The binder covers a patch of a bacterial redoxin domain-containing protein made up of a largely hydrophobic loop, a neighbouring β-strand, and a rim of basic side chains with one tryptophan.

Target sequence: MKKLITLLFLTLSLLAAPKVGDKAVSFELPNLYDASKKSLNSDFEGKVILLNIWASWCPGCKEEMPLFVKLQEEFDKKDFSIVLANIDSEAINAISFLEEVDDDAILTALYDESKKLPKEYRCIGLPSSYLIDKSGTIVEVYVGALNENAIVKLKEKIKNLIGK

Starting sequence of the 73-residue minibinder: SEEEEEEARQRRIDELYDRLFALWMARPEDSTFSDKLMAKSKKLNGGKPQVPEEPSDEMLDFMERLVEEKEAQ

Computed backbone of the complex, before any changes:
Amino acid sequence: MKKLITLLFLTLSLLAAPKVGDKAVSFELPNLYDASKKSLNSDFEGKVILLNIWASWCPGCKEEMPLFVKLQEEFDKKDFSIVLANIDSEAINAISFLEEVDDDAILTALYDESKKLPKEYRCIGLPSSYLIDKSGTIVEVYVGALNENAIVKLKEKIKNLIGK
Amino acid sequence: SEEEEEEARQRRIDELYDRLFALWMARPEDSTFSDKLMAKSKKLNGGKPQVPEEPSDEMLDFMERLVEEKEAQ
């Protein structure tokens, strides 16, 4: 009975939205520009990741994206990657957006055409971001746009996670 | 039983998220729905955004009222 209850509790946790302490929900998505498929479990294994779910029509996404470009430039992609997952119905809208704020393609940009990540992560708004450590565990969830103060705190957290 | 209550709560959460997602994706550029959810979440969580995975009972009641209001339009 206790073993059965424990197993049921674990299955209930796997059905719920991912939270701090959980493994990030795995995905395979095409790169926005060249359609090459990228998988969280293999292409980003061993890295600290900031997964960002966004859309070109999202005002908060426009506000925070330049801060992400600057943040990424402070770290080697071997250690830390910001991974954008776009949910626009038309990929060209995402591409046009990034041409304005990330012309050098500093950020990794993936395309979630079917909009499965916001459903699987149970987002209540955009942007939504998930800080994922080197073992694939979610260590922080950010709902809404990050401002400069939040980026300073996030940067320190990234440094600590890289050093682990 | 606690087990039955937890299963019923999870089903309610799942159903609310499905309805919420359908409403949100019907007009994804209209941020009004999402803004209300995020503001309520911050208020209930001491000024910090709520982790969406396990909303409190008060948050669930708010989500349900908001979804029902939107569906009635």

The binder's first helix lies against the target's Lys115, Pro118, Lys119 and Arg122. Its first and second helices both meet the target's Cys123–Leu126 loop, and the binder loop between them touches the target's Trp57. A later binder loop reaches the target's Val143 and Lys19.

Every structure here, and every gain, loss or tie, is a computational estimate rather than a measurement. Each mutant is built on the incumbent, the best design so far, and compared with it.

## Mutant 1: M25F/P28I

Which binds more strongly, M25F/P28I or the incumbent? The incumbent is predicted to. The binder's Met25, in the first helix, packs against the target's Lys115, and its loop residue Pro28 against the target's Trp57. The mutant has no reliable modelled pose. A bulky ring may fit poorly, or the loop may need proline's rigidity, but the pair cannot separate these explanations.

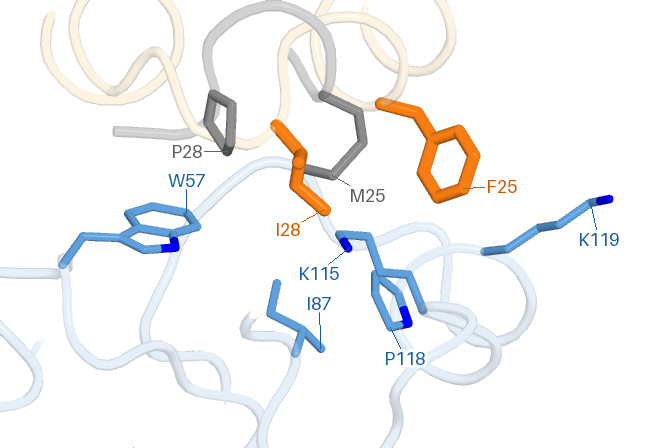
M25F/P28I near the target's Trp57 and Lys115, with old side chains in gray, new ones in orange and target residues in blue. Dashes in these pictures mark polar contacts in a single prediction; the text counts only contacts that most of the models share.

## Mutant 2: E3F

Would E3F hurt how the binder sticks to the target? No real effect is predicted. Near the start of the binder's first helix, neither glutamate nor phenylalanine makes lasting contact with the target. The pose shifts, but the new ring finds no steady partner, and the incumbent stays.

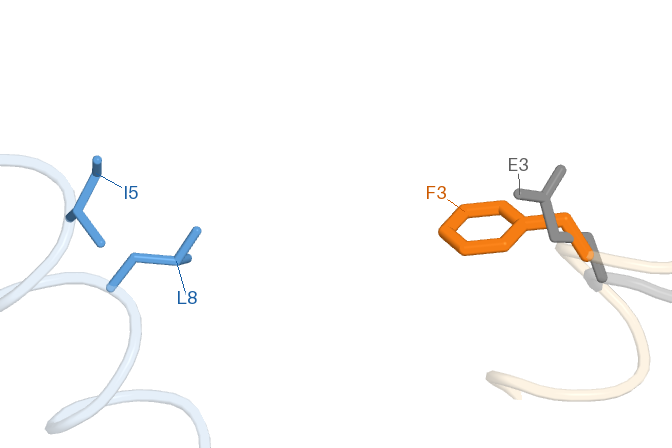
E3F with the target's Ile5 and Leu8.

## Mutant 3: E6Q

Is binding diminished in the E6Q mutant? No, it is predicted to be undiminished. One turn further along the helix, the binder's Glu6 has no stable target contact, nor does glutamine. Removing a charge here seems immaterial, and the mutation is not kept.

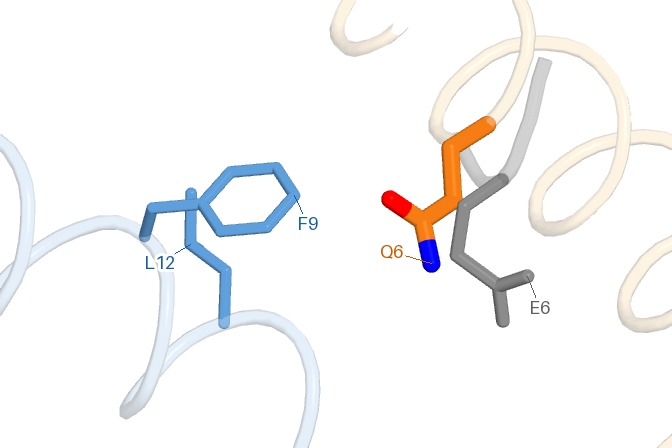
E6Q with the target's Phe9 and Leu12.

## Mutant 4: E29D

If we swap in E29D, does the binder hold on any differently? Not really, by the prediction. The binder's loop residue Glu29 rests on the target's Trp57, which the shorter aspartate only grazes. In a shifted pose, the binder's Tyr17, Phe21 and Met25 gain the target's Lys119, Lys115 and Trp57 respectively, while the binder's Trp24 loses the target's Cys123. These changes may cancel, and the incumbent stands.

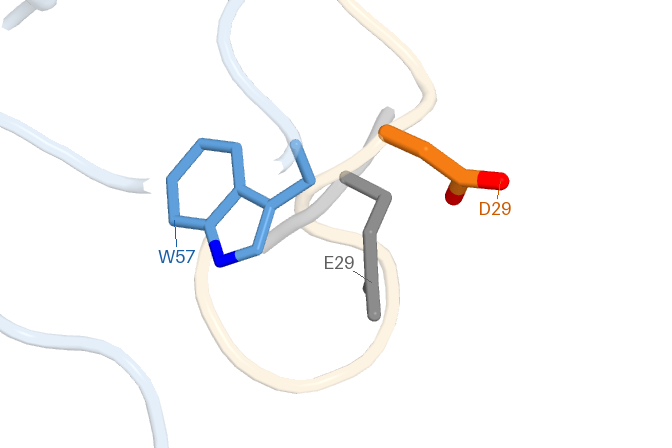
E29D beside the target's Trp57.

## Mutant 5: L20F/L37E

Is L20F/L37E tolerated without loss of affinity? No, predicted affinity falls sharply. The binder's Leu20, in the first helix, brushes the target's Cys123, while its Leu37, in the second, packs against the target's Ile124. The mutant yields no dependable pose. A carboxylate against a hydrophobic side chain is a plausible cause, though phenylalanine may contribute.

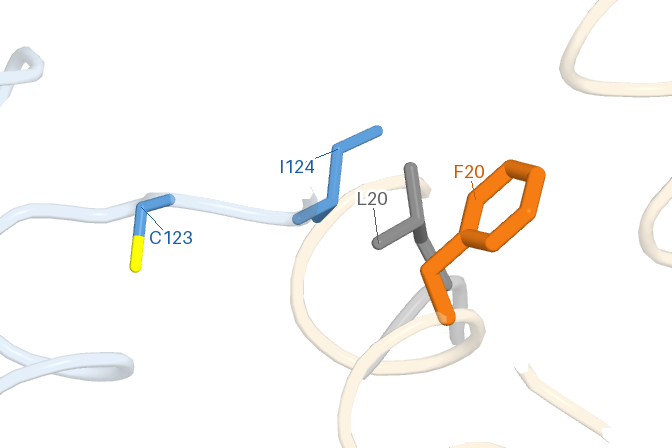
L20F, from L20F/L37E, near the target's Cys123 and Ile124.

## Mutant 6: Y17W/L37R

How does Y17W/L37R rank against the incumbent? The incumbent is predicted to bind more strongly. The binder's Tyr17, in the first helix, lies against the target's Arg122, and Leu37 again gives up its hydrophobic side chain. No pose can be trusted. Charges of both signs at binder position 37 now accompany losses, suggesting that the target's Ile124 prefers a nonpolar neighbour, although neither is tested alone.

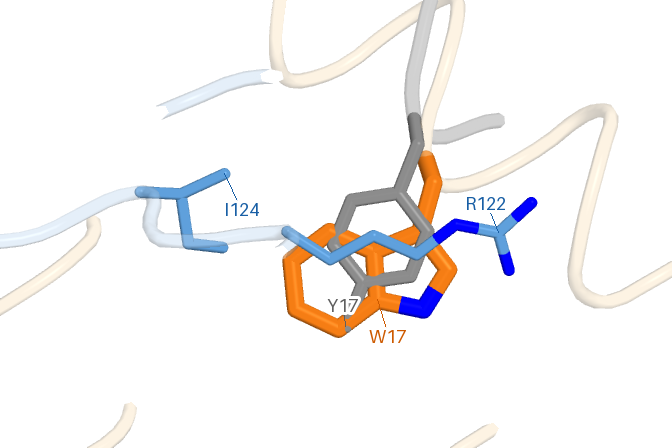
Y17W, from Y17W/L37R, near the target's Arg122 and Ile124.

## Mutant 7: P28L

Would P28L hurt binding? Yes, it is predicted to. Leucine keeps this binder loop's contact with the target's Trp57 and adds Lys115. As the pose shifts, the binder's Tyr17 also gains the target's Ile124, and its Gln50 the target's Val141 and Val143. Extra contacts do not explain a loss. Proline may hold the loop in a useful shape, which would also fit M25F/P28I.

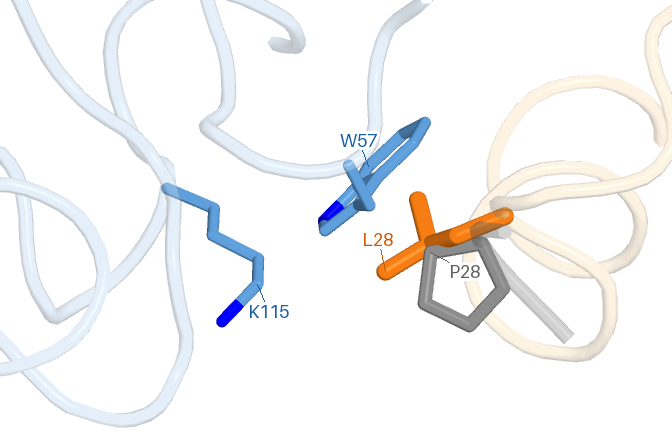
P28L beside the target's Trp57 and Lys115.

## Mutant 8: E3D

Does E3D diminish binding? No, the prediction is essentially unchanged. Aspartate, like glutamate, makes no persistent target contact from binder position 3. The pose moves and the binder's Met25 picks up the target's Ile87, without evident benefit, so Glu3 remains.

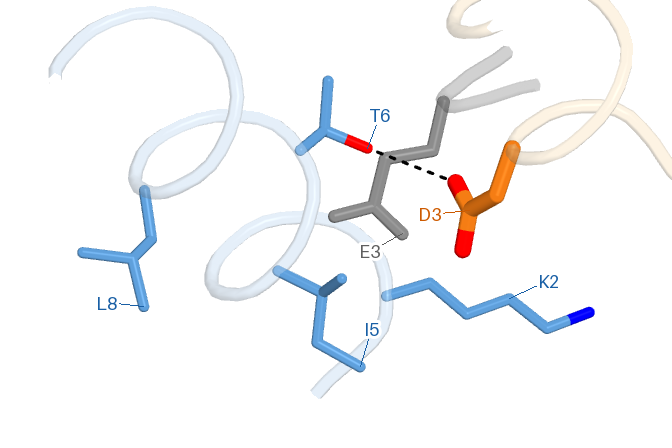
E3D with the target's Lys2, Ile5, Thr6 and Leu8.

## Mutant 9: E53V

With E53V swapped in, does the binder's grip change? Not really; it is modelled as much the same. Both glutamate and valine at this binder loop position touch the target's Lys19, so the negative charge seems dispensable. In the shifted pose, the binder's Tyr17 gains the target's Lys119 and its Trp24 loses the target's Cys123. The incumbent is retained.

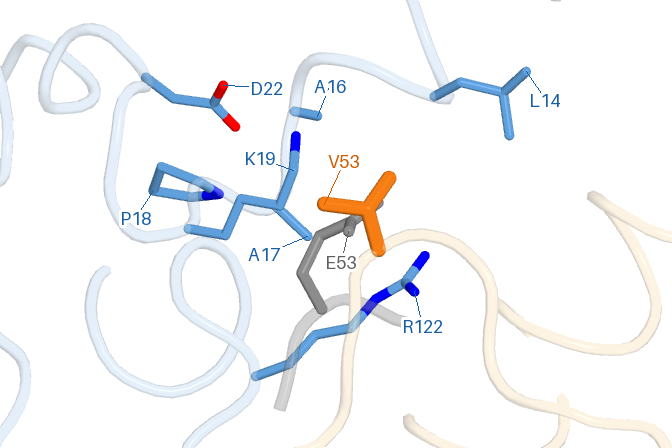
E53V with target residues including Pro18, Lys19 and Asp22.

## Mutant 10: P49L

Is P49L tolerated without loss of affinity? Yes, and predicted affinity even improves. The binder's loop residue Pro49 simply packs against the target's Val143. Leucine forms a backbone-to-backbone hydrogen bond with that valine and packs against the target's Gly144 and Leu146. The binder's Val51 gains a similar bond to the target's Val141, and its Gln50 settles against the target's Glu140 and Tyr142.

Proline lacks a backbone NH and restricts the chain's shape, so replacing it probably lets this loop pair with the target's strand. P49L becomes the incumbent.

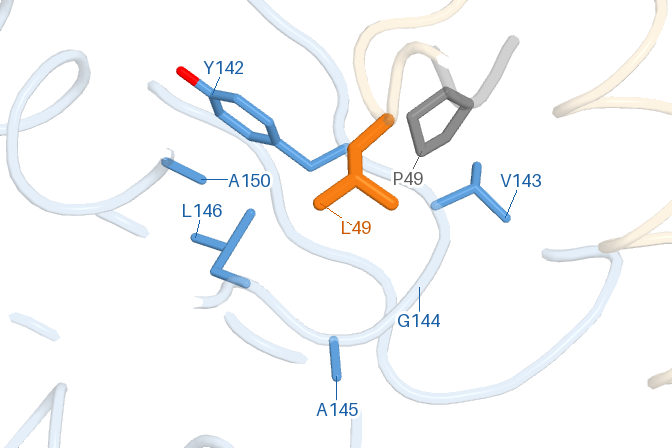
P49L near the target's Val143, Gly144 and Leu146, with the old binder laid onto the new pose.

## Mutant 11: F21Y/W24H

Between F21Y/W24H and the incumbent, which binds more strongly? The incumbent, by a wide predicted margin. In the binder's first helix, Phe21 packs against the target's Pro118 and Lys119, and Trp24 spans the target's Cys123–Leu126 loop. The mutant has no convincing pose. Smaller, more polar histidine probably cannot replace that broad indole surface, though this pair alone cannot assign the loss.

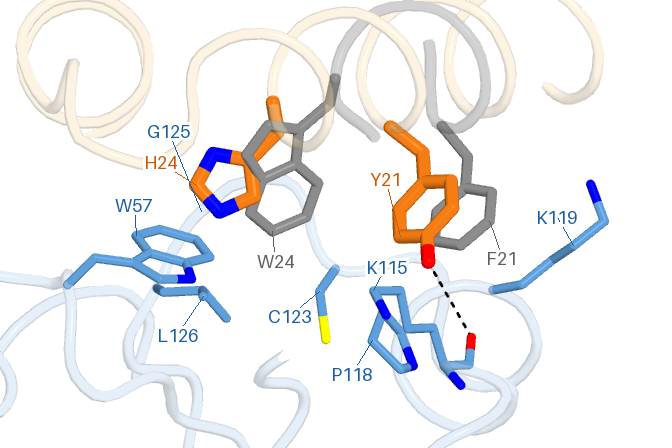
F21Y/W24H near the target's Pro118, Lys119, Cys123, Gly125 and Leu126.

## Mutant 12: L20M/M25I

Would L20M/M25I weaken the binder's hold? Yes, it is predicted to hurt. The binder's Met20 packs against the target's Ile124, which leucine only skims, and its Ile25 keeps the target's Lys115. However, the pose shifts: the binder's Trp24 loses the target's Cys123, and its Met38 loses the target's Gly125 and Leu126. Poorer coverage of this loop may explain the result, whichever mutation causes it.

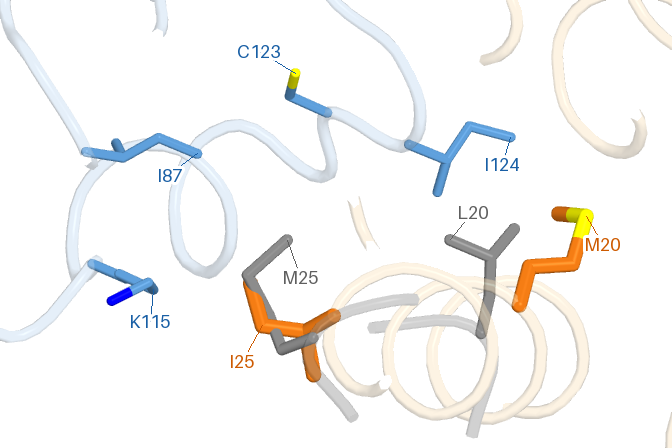
L20M/M25I near the target's Lys115, Cys123 and Ile124.

## Mutant 13: M25Y/V51I

Is binding diminished in M25Y/V51I? Yes, greatly, according to the prediction. The binder's Met25 contacts the target's Lys115, while its Val51 packs against the target's Val141 and Val143 and shares a backbone hydrogen bond with Val141. No reliable pose emerges for the mutant. Both side chains grow, and either could crowd its site.

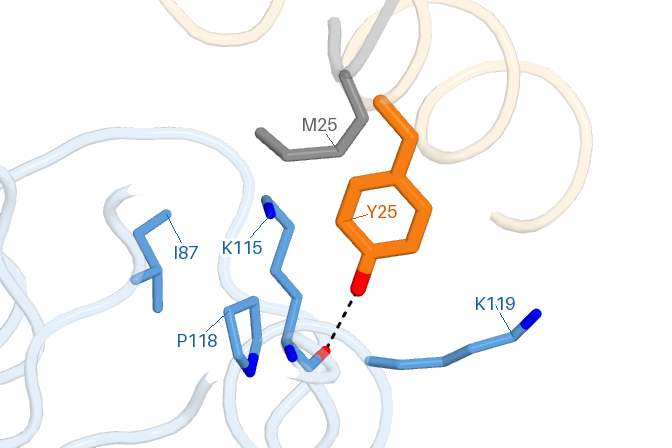
M25Y, from M25Y/V51I, near the target's Lys115, Pro118 and Lys119.

## Mutant 14: S34T

If we swap in S34T, does the binder hold on any differently? Yes, it is predicted to hold better. In the incumbent's second helix, Ser34 makes only glancing contact with the target's Ile124 and Gly125, whereas threonine packs against both. Its extra methyl group probably fills a small gap while the hydroxyl is preserved. S34T joins P49L in the incumbent.

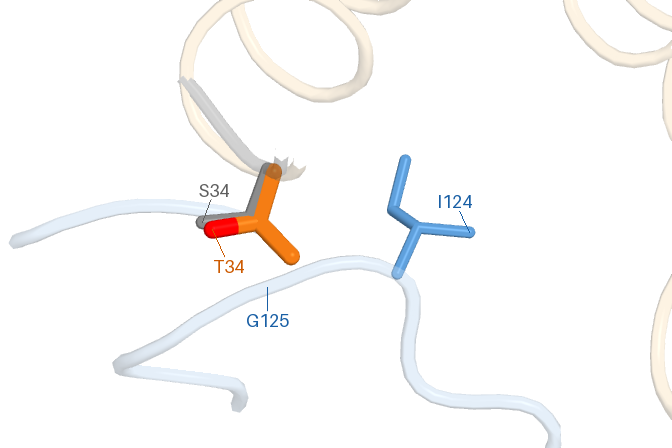
S34T beside the target's Ile124 and Gly125.

## Mutant 15: M38V/E53K

Is M38V/E53K tolerated? No, some predicted affinity is lost. From the binder's second helix, Met38 reaches the target's Ile124, Gly125, Leu126 and Val143; valine retains only Val143. The binder's Lys53 trades glutamate's faint contact with the target's Lys19 and Val20 for a backbone hydrogen bond involving the target's Arg122.

The pose shifts too. The binder's Thr34 exchanges packing on the target's Ile124 for a hydrogen bond to its backbone, and the binder's Trp24 and Met25 replace Glu29 against the target's Trp57. Methionine's lost reach is a likely cost, but it is not isolated.

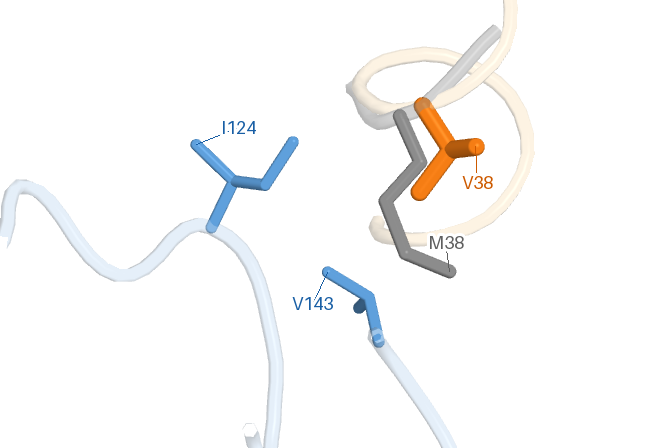
M38V, from M38V/E53K, near the target's Ile124 and Val143, with the old binder laid onto the new pose.

## Mutant 16: L20Y/F21Y

Which ranks higher for binding, L20Y/F21Y or the incumbent? The mutant is predicted to be stronger. Where the binder's Leu20 scarcely meets the target's Cys123 and Ile124, Tyr20 packs against Ile124 and hydrogen-bonds to its backbone. The binder's Tyr21 keeps phenylalanine's contacts with the target's Pro118, Lys119, Arg122 and Cys123, and adds hydrogen bonds to the backbone of Pro118 and Cys123.

The hydroxyls appear to satisfy exposed backbone groups without sacrificing packing. Both mutations are carried forward, with their separate contributions unknown. The result also points toward W24H as the likelier problem in F21Y/W24H.

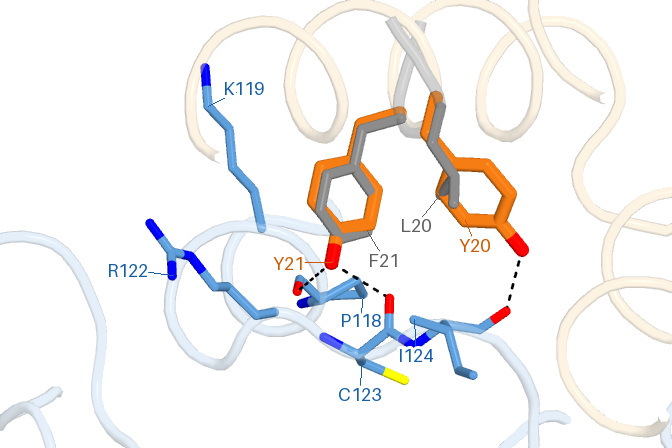
L20Y/F21Y beside the target's Pro118, Lys119, Arg122, Cys123 and Ile124.

## Mutant 17: Q50E

Would Q50E hurt how the binder sticks? No, it is expected to make little difference. Like glutamine, the binder's Glu50 packs against the target's Glu140 and Tyr142. It brings a negative charge close to Glu140, but water may screen the repulsion. Gln50 stays.

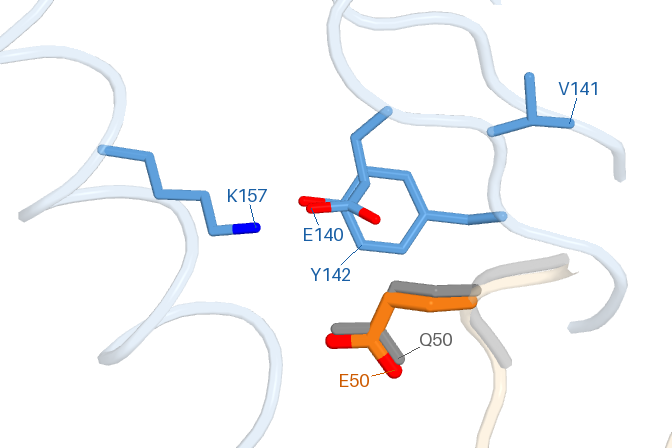
Q50E near the target's Glu140, Tyr142 and Lys157.

## Mutant 18: V51L

Does V51L diminish binding? Yes, in the prediction it does. The binder's Leu51 retains valine's backbone hydrogen bond to the target's Val141 and its packing against Val141 and Val143, so the contacts do not explain the loss. Valine's compact size may suit this strand pairing, which would also fit M25Y/V51I.

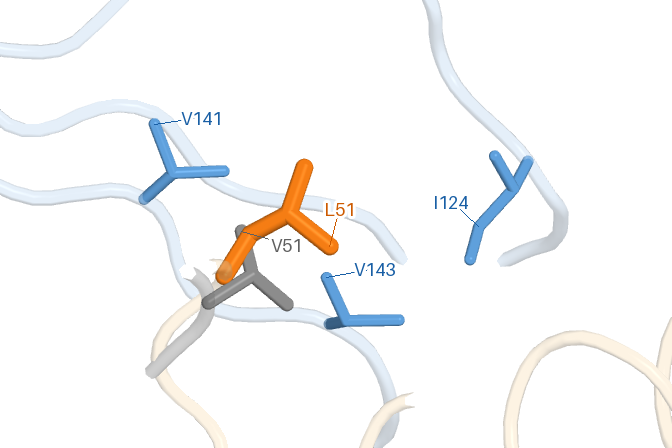
V51L near the target's Ile124, Val141 and Val143.

## Mutant 19: Y21E

With Y21E swapped in, is the binder's hold any different? Yes, it is predicted to be far weaker. The binder's Tyr21 supplies both ring packing and hydrogen bonds across the target's Pro118, Lys119, Arg122 and Cys123, and with glutamate no credible pose is found. Despite the positive charges nearby, this site appears to need an aromatic ring more than an acid.

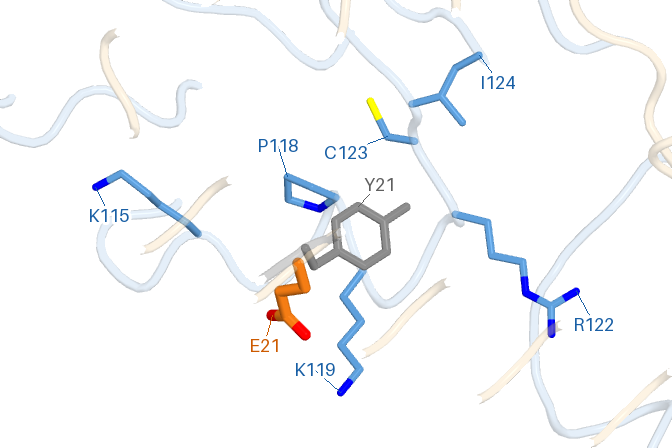
Y21E near the target's Pro118, Lys119, Arg122 and Cys123, with the mutant laid onto the earlier design's pose.

## What this target wants

The best design is mutant 16, which carries L20Y/F21Y/S34T/P49L. It is predicted to bind far better than the starting design, and its interface is modelled with confidence.

Final sequence: SEEEEEEARQRRIDELYDRYYALWMARPEDSTFTDKLMAKSKKLNGGKLQVPEEPSDEMLDFMERLVEEKEAQ

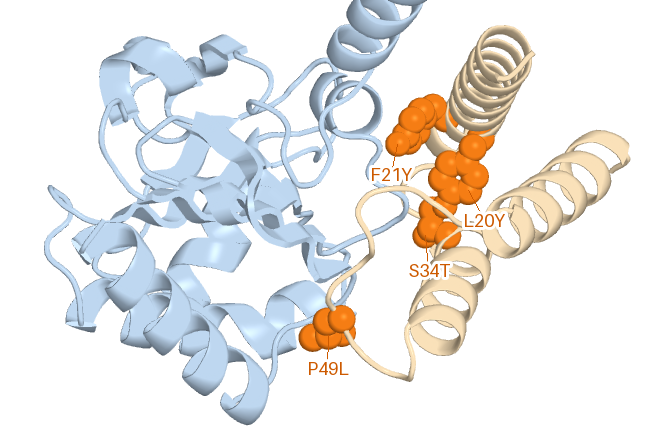
The final complex, with the target in pale blue, the binder in pale orange and side chains that differ from the start as orange spheres.

The predictions favor close coverage of the target's Cys123–Leu126 loop and nearby Pro118. The binder provides it with a broad aromatic at Trp24, tyrosines at 20 and 21 that also hydrogen-bond to the target's backbone, a small threonine at 34, and hydrophobic Leu37 and Met38. At the edge, the binder's Asp14 and Asp18 form salt bridges with the target's Arg122 and Lys119, though neither is mutated here.

The predictions also favor backbone pairing with the target's Val141–Val143 strand, using leucine rather than proline at binder position 49 and compact valine at 51. Beside the target's Trp57, by contrast, they favor keeping the binder's Pro28. Binder positions 3, 6, 29, 50 and 53 accept the single mutations tried with little predicted effect.

The clearest changes to avoid are an acid at binder position 21 and leucine at 28 or 51. On evidence from double mutants only, the predictions also discourage charge at 37, smaller side chains at 24 or 38, and replacing Met25.